An antibody Fv against a FeoA-like protein

The starting design was an antibody Fv that sat across the strands of a ferrous iron transporter FeoA-like domain-containing protein from Bacillota and reached onto a neighbouring helix. All structures and outcomes here were computed, and none was measured.

Target sequence: MEQTIKLSQGRIGNTYTVQKMELPINIEKRLEALGMTHGTSVLILNSKSRGVLIVKVRGTRFALGRNITENIQVGGTA

Starting design: VH: QVQLVQSGAEVKKPGASVKVSCKASGYTFTSHDIHWVRQAPGQGLEWMGWIEPKNEVTNYAQKVQGRVTMTADTSTSTAYMDLRSLRSDDTAVYYCARWVEGIGLDVWGQGTTVTVSS VL: DIVMTQTPLSLSVTPGQPASISCKSSQSVVEYDGVSLLYWYLQKPGQPPQLLIYEASNRFSGVPDRFSGSGSGTDFTLKISRVEAEDVGIYYCMQERDLSYTFGQGTKVEIK

Here is the predicted structure of the unmutated complex.
């Protein structure tokens, strides 16, 4: 039930729920401004090499580098 | 073969906008990112950003964040770079280039000269 | 941003002699899998840039074997074993770590 993975381990087409972010506060605030908060759904649209993901959050599409995707814990596929 | 063909030279006044096009041929347009790189006269290369055409996701250099919009029209295999609020230091040749994952910027457009002067 | 510093900024070479260009990054550009996210481009006079070397040491298709790249971490080198007239131009290193894309200042190579 409370099993989490890193967002970088997510698969294309799956939706995950944000559980925890372990990032510098300025980066966390920018992600929160884009709609990434605890409990938010994150859809993986594409996966690029080296842990870069293209995601959709609350209807907005953007890219996340590995330095971010490795430090976001997510739960449960939808 | 793979080719990127850009729109022609532009002369603009400070405060105006410019939109440069980059038409791709010889490959599946949605399979590779398009990068934009500019070069001021006598200066080096400056990365501006990229667009993933399939999802129209962009990533911009901090220096131009807020002034640039990159778009793609998959029906015409054409990428666009729109730079607003032009300043004299935006005078440059603007290149589009194709990014191939694991390889780099392997094909470049011919460049589009944008001159910003009063 | 990762700053890329090239030395020298200008190089005048006798034809047939070797040339060496250094590129140093302000932070490591080696990915966790050991891959160096470091690239070399050549811009010949009046032309757009062209890819020479990818991932620090791999020659791009059609690039002569007199070009070689080496290095890891923060220190990288492009070598031309025997400079020819067609090698004249400006050489740029570039890094692509974490969606950050930055070029070095360029090294102009001329024939003496």
């Amino acid at each position: 039930m409370e099993q989490t993975i890193k967002l970088s381990q997510g698969r294309i087409g799956n939706t995950y729920t944000v559980q925890k972010m372990e990032l510098p506060i300025n980066i966390e605030k920018r992600l929160e401004a884009l709609g990434m908060t605890h409990g938010t759904s994150v859809l993986i649209l594409n996966s690029k090499s080296r842990g870069v993901l293209i995601v959709k959050v609350r209807g907005t599409r953007f890219a996340l580098g590995r330095n971010i995707t490795e430090n976001i814990q997510v739960g449960g596929t939808a | 073969q793979v080719q990127l063909v850009q729109s022609g030279a532009e002369v603009k006044k400070p405060g105006a906008s410019v939109k440069v096009s980059c038409k791709a041929s010889g490959y599946t347009f949605t399979s590779h990112d398009i990068h934009w790189v500019r070069q001021a006269p006598g200066q080096g290369l400056e990365w501006m950003g990229w667009i993933e055409p399939k999802n129209e996701v962009t990533n911009y250099a901090q220096k131009v964040q807020g002034r640039v919009t990159m778009t793609a029209d998959t029906s015409t295999s054409t990428a666009y770079m729109d730079l607003r609020s032009l300043r004299s230091d935006d005078t440059a040749v603007y290149y589009c280039a194709r990014w191939v994952e694991g390889i780099g910027l392997d094909v470049w457009g011919q460049g589009t000269t944008v001159t910003v002067s009063s | 941003d990762i700053v890329m510093t090239q030395t020298p900024l200008s190089l005048s070479v006798t034809p047939g002699q070797p040339a060496s260009i250094s590129c140093k990054s302000s932070q490591s550009v080696v990915e966790y899998d050991g891959v160096s996210l470091l690239y070399w481009y050549l811009q010949k006079p009046g032309q757009p840039p062209q890819l020479l070397i990818y991932e620090a040491s791999n020659r791009f298709s059609g690039v002569p074997d007199r070009f070689s790249g080496s290095g890891s971490g923060t220190d990288f080198t492009l070598k031309i074993s025997r400079v020819e007239a067609e090698d004249v131009g400006i050489y740029y290193c570039m890094q692509e770590r974490d969606l950050s894309y930055t070029f070095g200042q360029g090294t102009k190579v001329e024939i003496k």

Numbering is sequential along each chain; binder residues carry VH or VL, and residues without a chain label are the target's. VH lay over the strands, where VH D33 formed a salt bridge with K48, VH E52 hydrogen-bonded to N46 and VH E101 to S49. In CDR-H2, VH W50, VH N55 and VH V57 together covered L45, I54 and R61 to A63. VL faced two arginines, with VL E55 and VL E96 paired with R50, and VL E31 and VL Y32 against R66.

The first mutant combined VH E52Y with VL Y32D. The glutamate had hydrogen-bonded to N46, while the tyrosine had lain against R66 and hydrogen-bonded to it. According to the prediction, the pair made the binder worse at holding the target. No reliable pose emerged, and the two effects could not be separated. The starting design remained the parent sequence, meaning the best design so far, on which each new mutant was built.

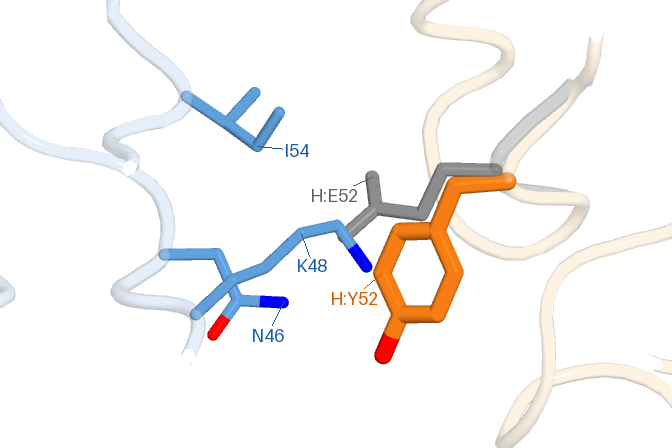
VH E52Y laid onto the parent pose, with the old side chain gray, the new one orange, and target N46, K48 and I54 blue. These views use one predicted model apiece and draw its polar contacts as dashes; the text follows the consensus of the predictions, so the two can differ.

VL E31R came with VL L99Q. The glutamate had touched R50 and formed a salt bridge with R66, and the leucine had rested on V52, A63 and G65. This mutant was predicted to bind worse and could not be placed with confidence. An arginine facing arginines and a polar amide on a nonpolar patch were both plausible costs.

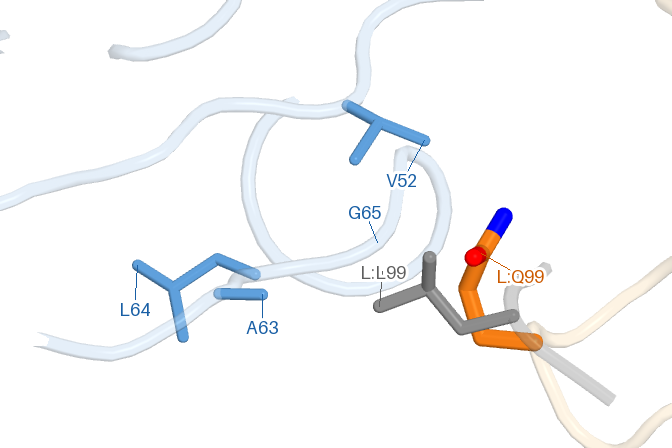
VL L99Q laid onto the parent pose beside target V52, A63, L64 and G65.

VH E101V and VL D98I replaced two acids with branched hydrocarbons, one where there had been a hydrogen bond to S49 and the other against N67. Computed affinity stood below that of the parent sequence. The pose was uncertain, but neither new side chain could hydrogen-bond, which may have suited these polar partners poorly.

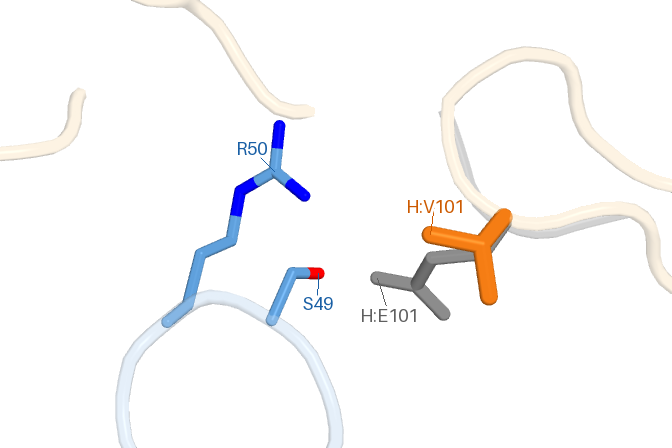
VH E101V laid onto the parent pose beside target S49 and R50.

VL Y32S, on its own, removed the CDR-L1 ring that had leaned on R66 and hydrogen-bonded to it. The modelled hold on the target was stronger, and this mutant became the parent sequence. The serine made no lasting target contact, while VH E101 gained contact with K48. Perhaps the bulky ring had hindered the seating of the Fv, though the local contacts did not explain the gain.

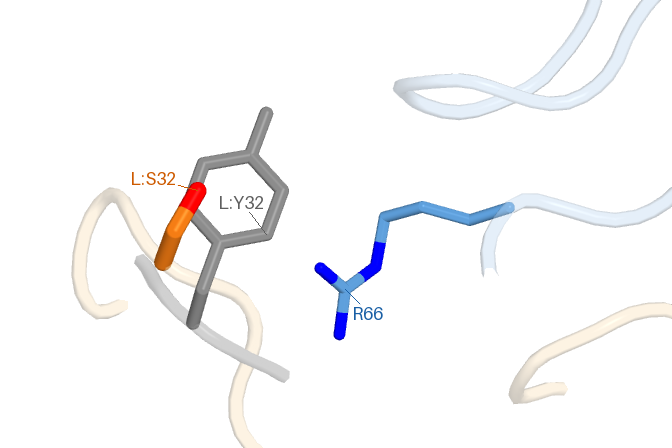
VL Y32S beside target R66.

VH E52N exchanged the glutamate bonded to N46 for a shorter, neutral amide. Predicted binding dropped sharply, and no dependable pose remained. Asparagine can still form hydrogen bonds, so the position probably needed the glutamate's reach, its charge near K48, or both.

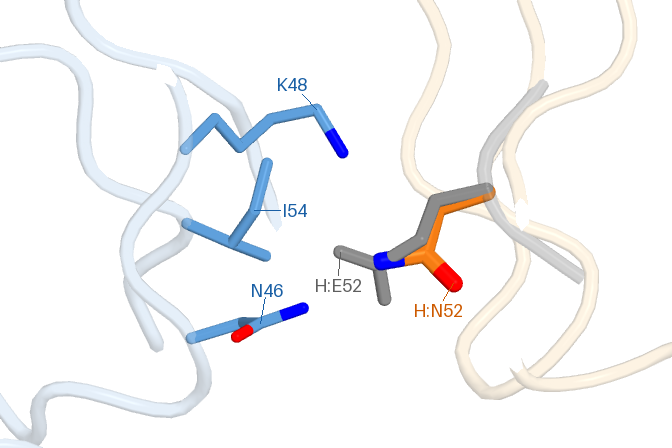
VH E52N laid onto the parent pose near target N46, K48 and I54.

VH P53I was paired with VL E31D. The CDR-H2 proline had made no consistent target contact, whereas the glutamate had touched both R50 and R66, forming its salt bridge with the latter. The edits stabilized the modelled complex, and both entered the parent sequence. The shorter aspartate now paired with R50. The isoleucine stayed off the target, but its neighbour VH E52 gained contact with I54, and VH E101 formed a salt bridge with K48. Either a loop freed of proline's constraint or a better placed acid could have been responsible.

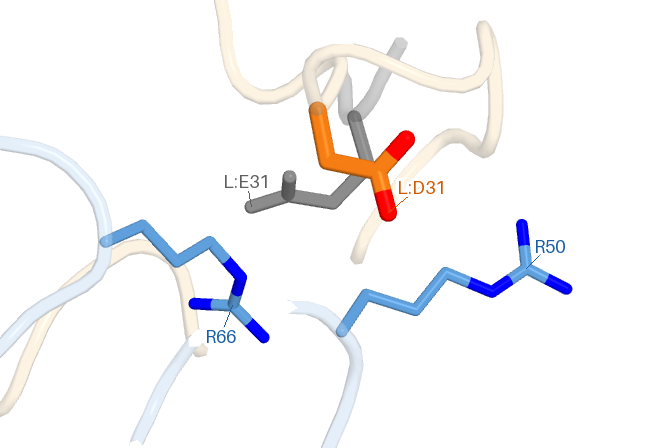
VL E31D with target R50 and R66.

VH V57P put proline where valine had nestled against I54, R61 and F62. The prediction made this binder far worse at holding the target, with no trustworthy pose. Proline is close to valine in size, but it restricts the backbone and lacks an amide hydrogen, so it may have distorted this part of CDR-H2.

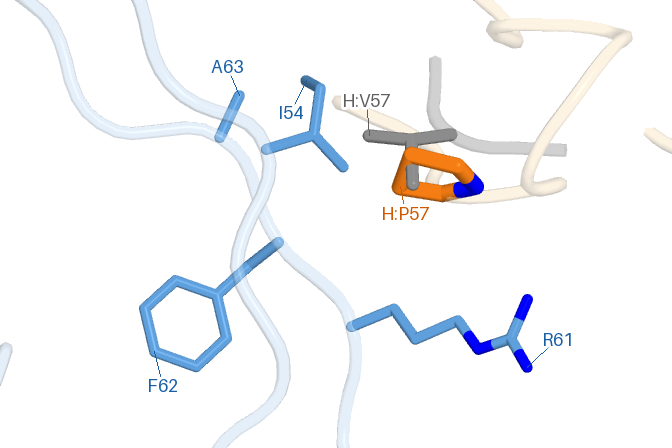
VH V57P with target I54, R61, F62 and A63.

VH V57Y changed the same valine, together with VH E52N at the glutamate that now touched both N46 and I54. The interface was predicted to bind far worse, and its geometry was unresolved. Since VH E52N had already been very costly alone, this said little about the tyrosine.

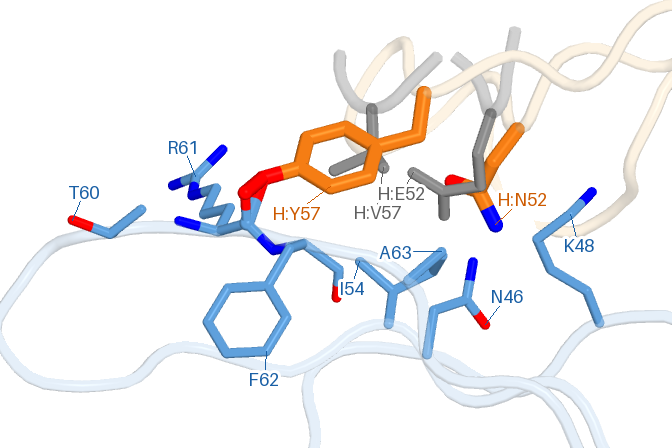
VH V57Y and VH E52N with target N46, K48, I54 and T60 to A63.

VH D33N neutralized the acid paired with K48, while VL V35I enlarged a valine lying against R50. Expected affinity stood far below that of the parent sequence, and the mutant found no settled pose. Loss of the charge facing the lysine seemed the likelier cause, although neither edit was tested alone.

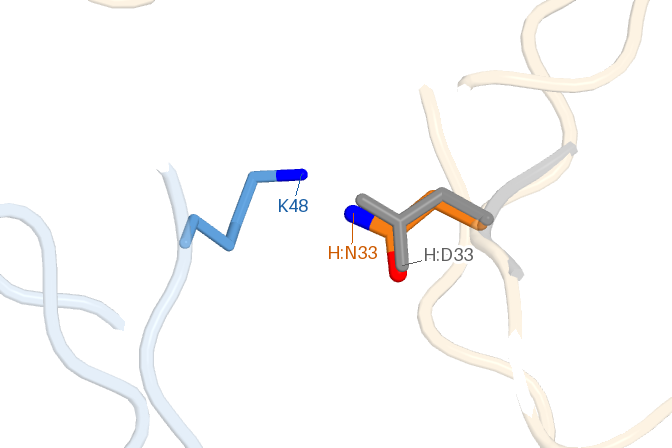
VH D33N laid onto the parent pose beside target K48.

VH E52I and VL D98N altered the glutamate at N46 and I54 and the aspartate at N67. The computed hold was much weaker, and no new contacts could be assigned. Isoleucine might suit I54, but its side chain could not keep the hydrogen bond to N46. The result agreed with the other replacements of VH E52, though the VL edit may have contributed.

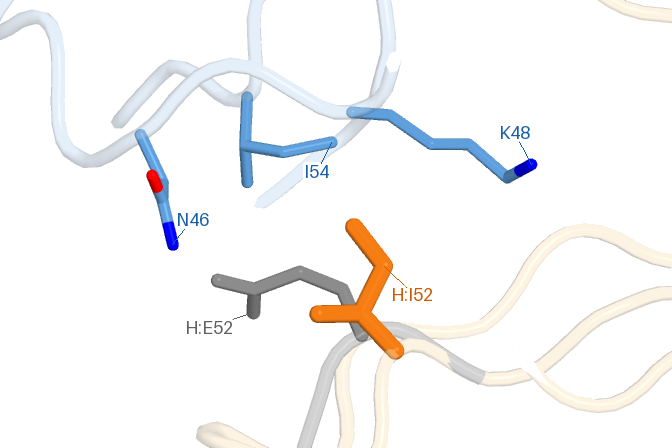
VH E52I with target N46, K48 and I54.

VL V35A trimmed the CDR-L1 valine that touched R50. Binding held about steady in the model, and the parent sequence kept its valine. The alanine had no persistent contact with the target, so this nonpolar contact with the arginine was apparently worth little.

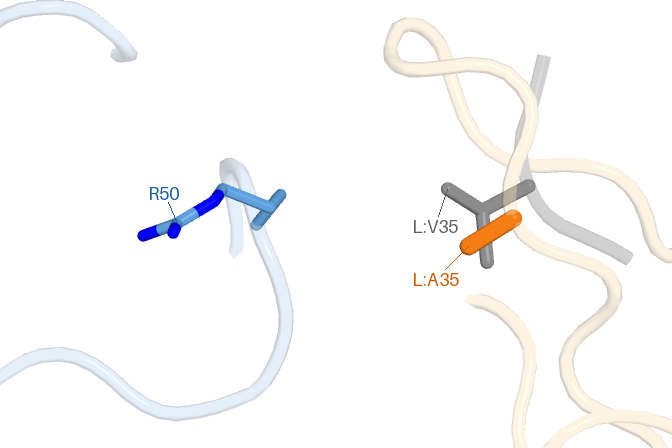
VL V35A beside target R50.

VH N55Q and VH V57L each added a carbon to CDR-H2, where the asparagine had met L45 and I54 and the valine I54, R61 and F62. Together they greatly destabilized the predicted complex, leaving no credible pose. Both edits were chemically conservative, which suggested that shape mattered closely on this part of the strands.

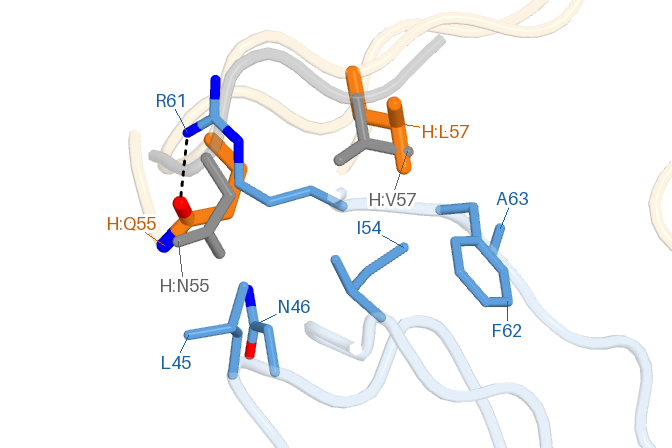
VH V57L and VH N55Q with target L45, N46, I54 and R61 to A63.

VH N55Q then appeared with VL Y101I, which replaced a CDR-L3 tyrosine that had only grazed K48. By the prediction, this binder was worse at holding the target. The glutamine kept the contacts with L45 and I54, and the isoleucine made no stable contact. VL D31 and VL S32 both picked up R66, evidently without making up the loss. Because glutamine was accommodated here, VH V57L became the stronger suspect in the preceding mutant.

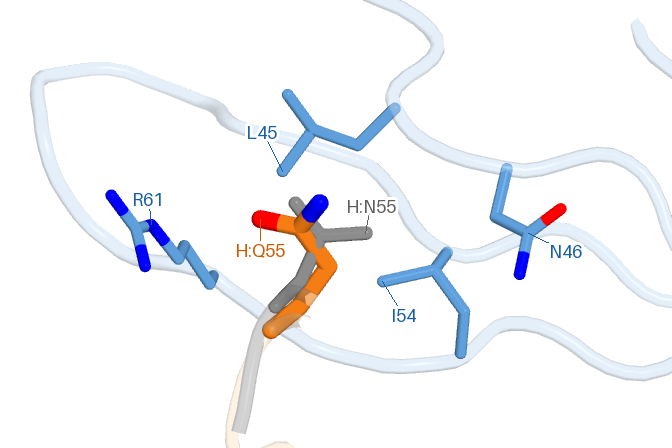
VH N55Q with target L45, N46, I54 and R61.

VH W50S removed an indole that had spanned K48, I54 and A63, and VL D98I replaced the aspartate against N67. This mutant was computed to bind far worse and had no well-defined pose. Serine could hardly cover the same surface as tryptophan, but VL D98I had also been in an earlier losing pair, so the blame could not be assigned.

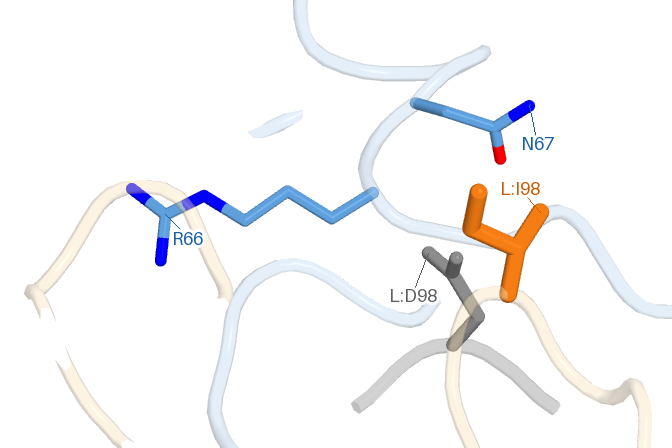
VL D98I with target R66 and N67.

VH E101W changed the CDR-H3 glutamate that lay against K48, formed a salt bridge with it and hydrogen-bonded to the backbone of S49. Predicted affinity fell far below that of the parent sequence. No pose was convincing, but a large neutral ring would probably have forfeited both polar interactions and crowded the end of the strand.

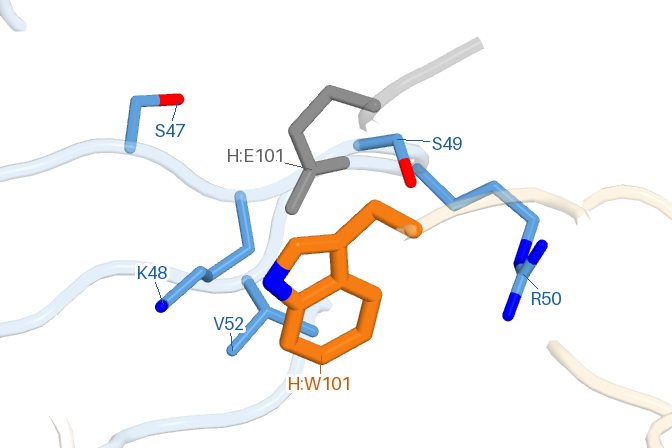
VH E101W with target S47, K48, S49, R50 and V52.

VH N55S shortened the asparagine resting on L45 and I54. The modelled hold was weaker. The serine gave up those contacts and hydrogen-bonded to R61 through its backbone. VH E52 left I54 and took over the K48 salt bridge from VH E101, and VL V35 came away from R50. The new bond apparently did not repay the lost cover over the target's aliphatic side chains.

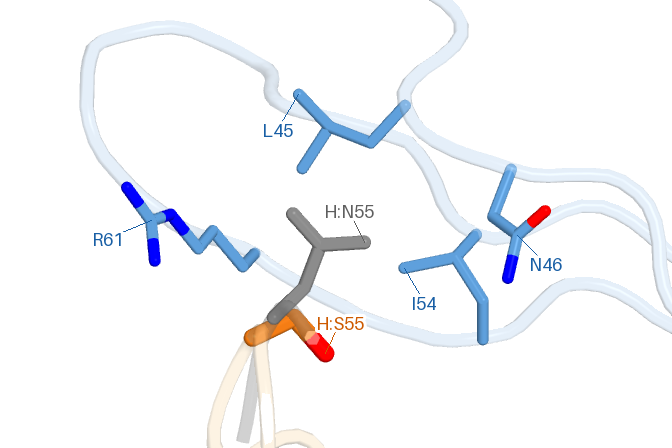
VH N55S with target L45, N46, I54 and R61.

VH D33E lengthened the acid paired with K48, and VH N55Y put a ring in place of the asparagine on L45 and I54. Predicted binding rose, and both edits passed into the parent sequence. The tyrosine spread across L45, N46 and R61, while the glutamate lay against K48 without a salt bridge. VH H35 gained a hydrogen bond to K48, and VH W99 one to its backbone. VH E101 lost its K48 salt bridge and moved its hydrogen bond from the backbone of S49 to that of R50, and VL V35 lost touch with R50. Broader packing and new hydrogen bonds may have outweighed the lost ion pairs, but neither edit could be credited alone.

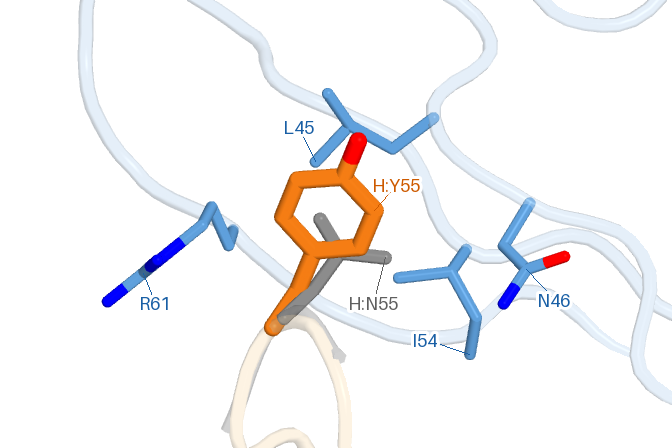
VH N55Y with target L45, N46, I54 and R61.

VH E101L replaced the glutamate that now touched K48 and S49 and bonded to the R50 backbone. The edit strongly destabilized the computed complex. Leucine kept only the contact with S49, and across the interface VL D98 lost both its packing against N67 and its hydrogen bond to that residue's backbone. The carboxylate therefore seemed to help seat the whole Fv, even without a salt bridge.

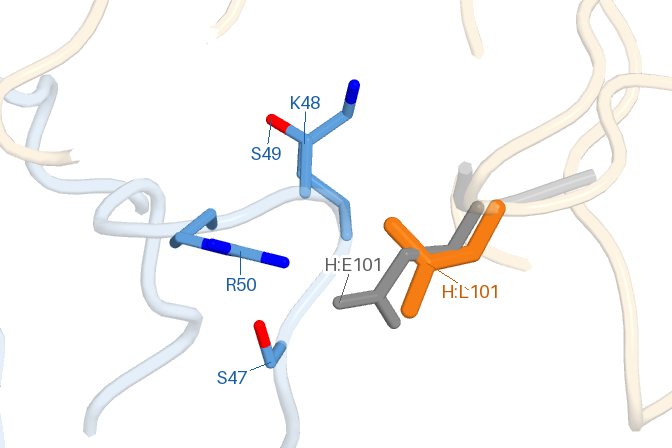
VH E101L with target S47, K48, S49 and R50.

The best design overall carried VH D33E, VH P53I, VH N55Y, VL E31D and VL Y32S. It was predicted to bind far better than the start, with moderate confidence in the modelled interface.

Final design: VH: QVQLVQSGAEVKKPGASVKVSCKASGYTFTSHEIHWVRQAPGQGLEWMGWIEIKYEVTNYAQKVQGRVTMTADTSTSTAYMDLRSLRSDDTAVYYCARWVEGIGLDVWGQGTTVTVSS VL: DIVMTQTPLSLSVTPGQPASISCKSSQSVVDSDGVSLLYWYLQKPGQPPQLLIYEASNRFSGVPDRFSGSGSGTDFTLKISRVEAEDVGIYYCMQERDLSYTFGQGTKVEIK

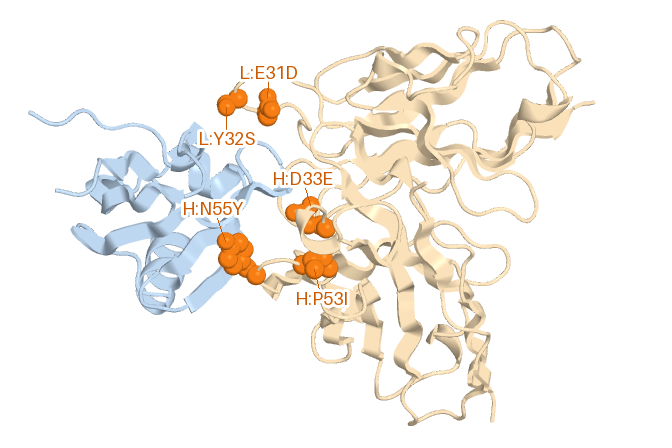
The whole final complex, with the target pale blue, the binder pale orange and the side chains that differ from the start as orange spheres.

What the predictions favored against this target was, most clearly, acidic and hydrogen-bonding side chains along the stretch from N46 to R50. Single edits supported glutamate at VH 52, facing N46, and at VH 101, facing K48 to R50, and every mutant that replaced either fared worse. K48 ended up surrounded by VH E33, VH H35, VH W50, VH W99, VH E101 and VL Y101. Either acid served at VH 33, whereas the amide appeared only in a pair that did much worse.

On the adjoining strand surface, the predictions favored close packing: tryptophan at VH 50, a compact valine at VH 57, and enough side chain at VH 55 to cover L45, with tyrosine in the best design. Most of that evidence came from paired edits. On the VL side they favored a small serine over tyrosine at VL 32, which finally bonded to E70. The best design also kept acids opposite the arginines, VL D33 at R50 and VL E96 at R66, with VL D98 against N67 and VL L99 over A63 to G65. VL 35 could shrink to alanine at little cost. The changes to avoid, on these predictions, were neutral or hydrophobic replacements for the key VH glutamates, proline at VH 57 and serine at VH 55, and less certainly larger residues at VH 57 or a positive charge facing the target's arginines.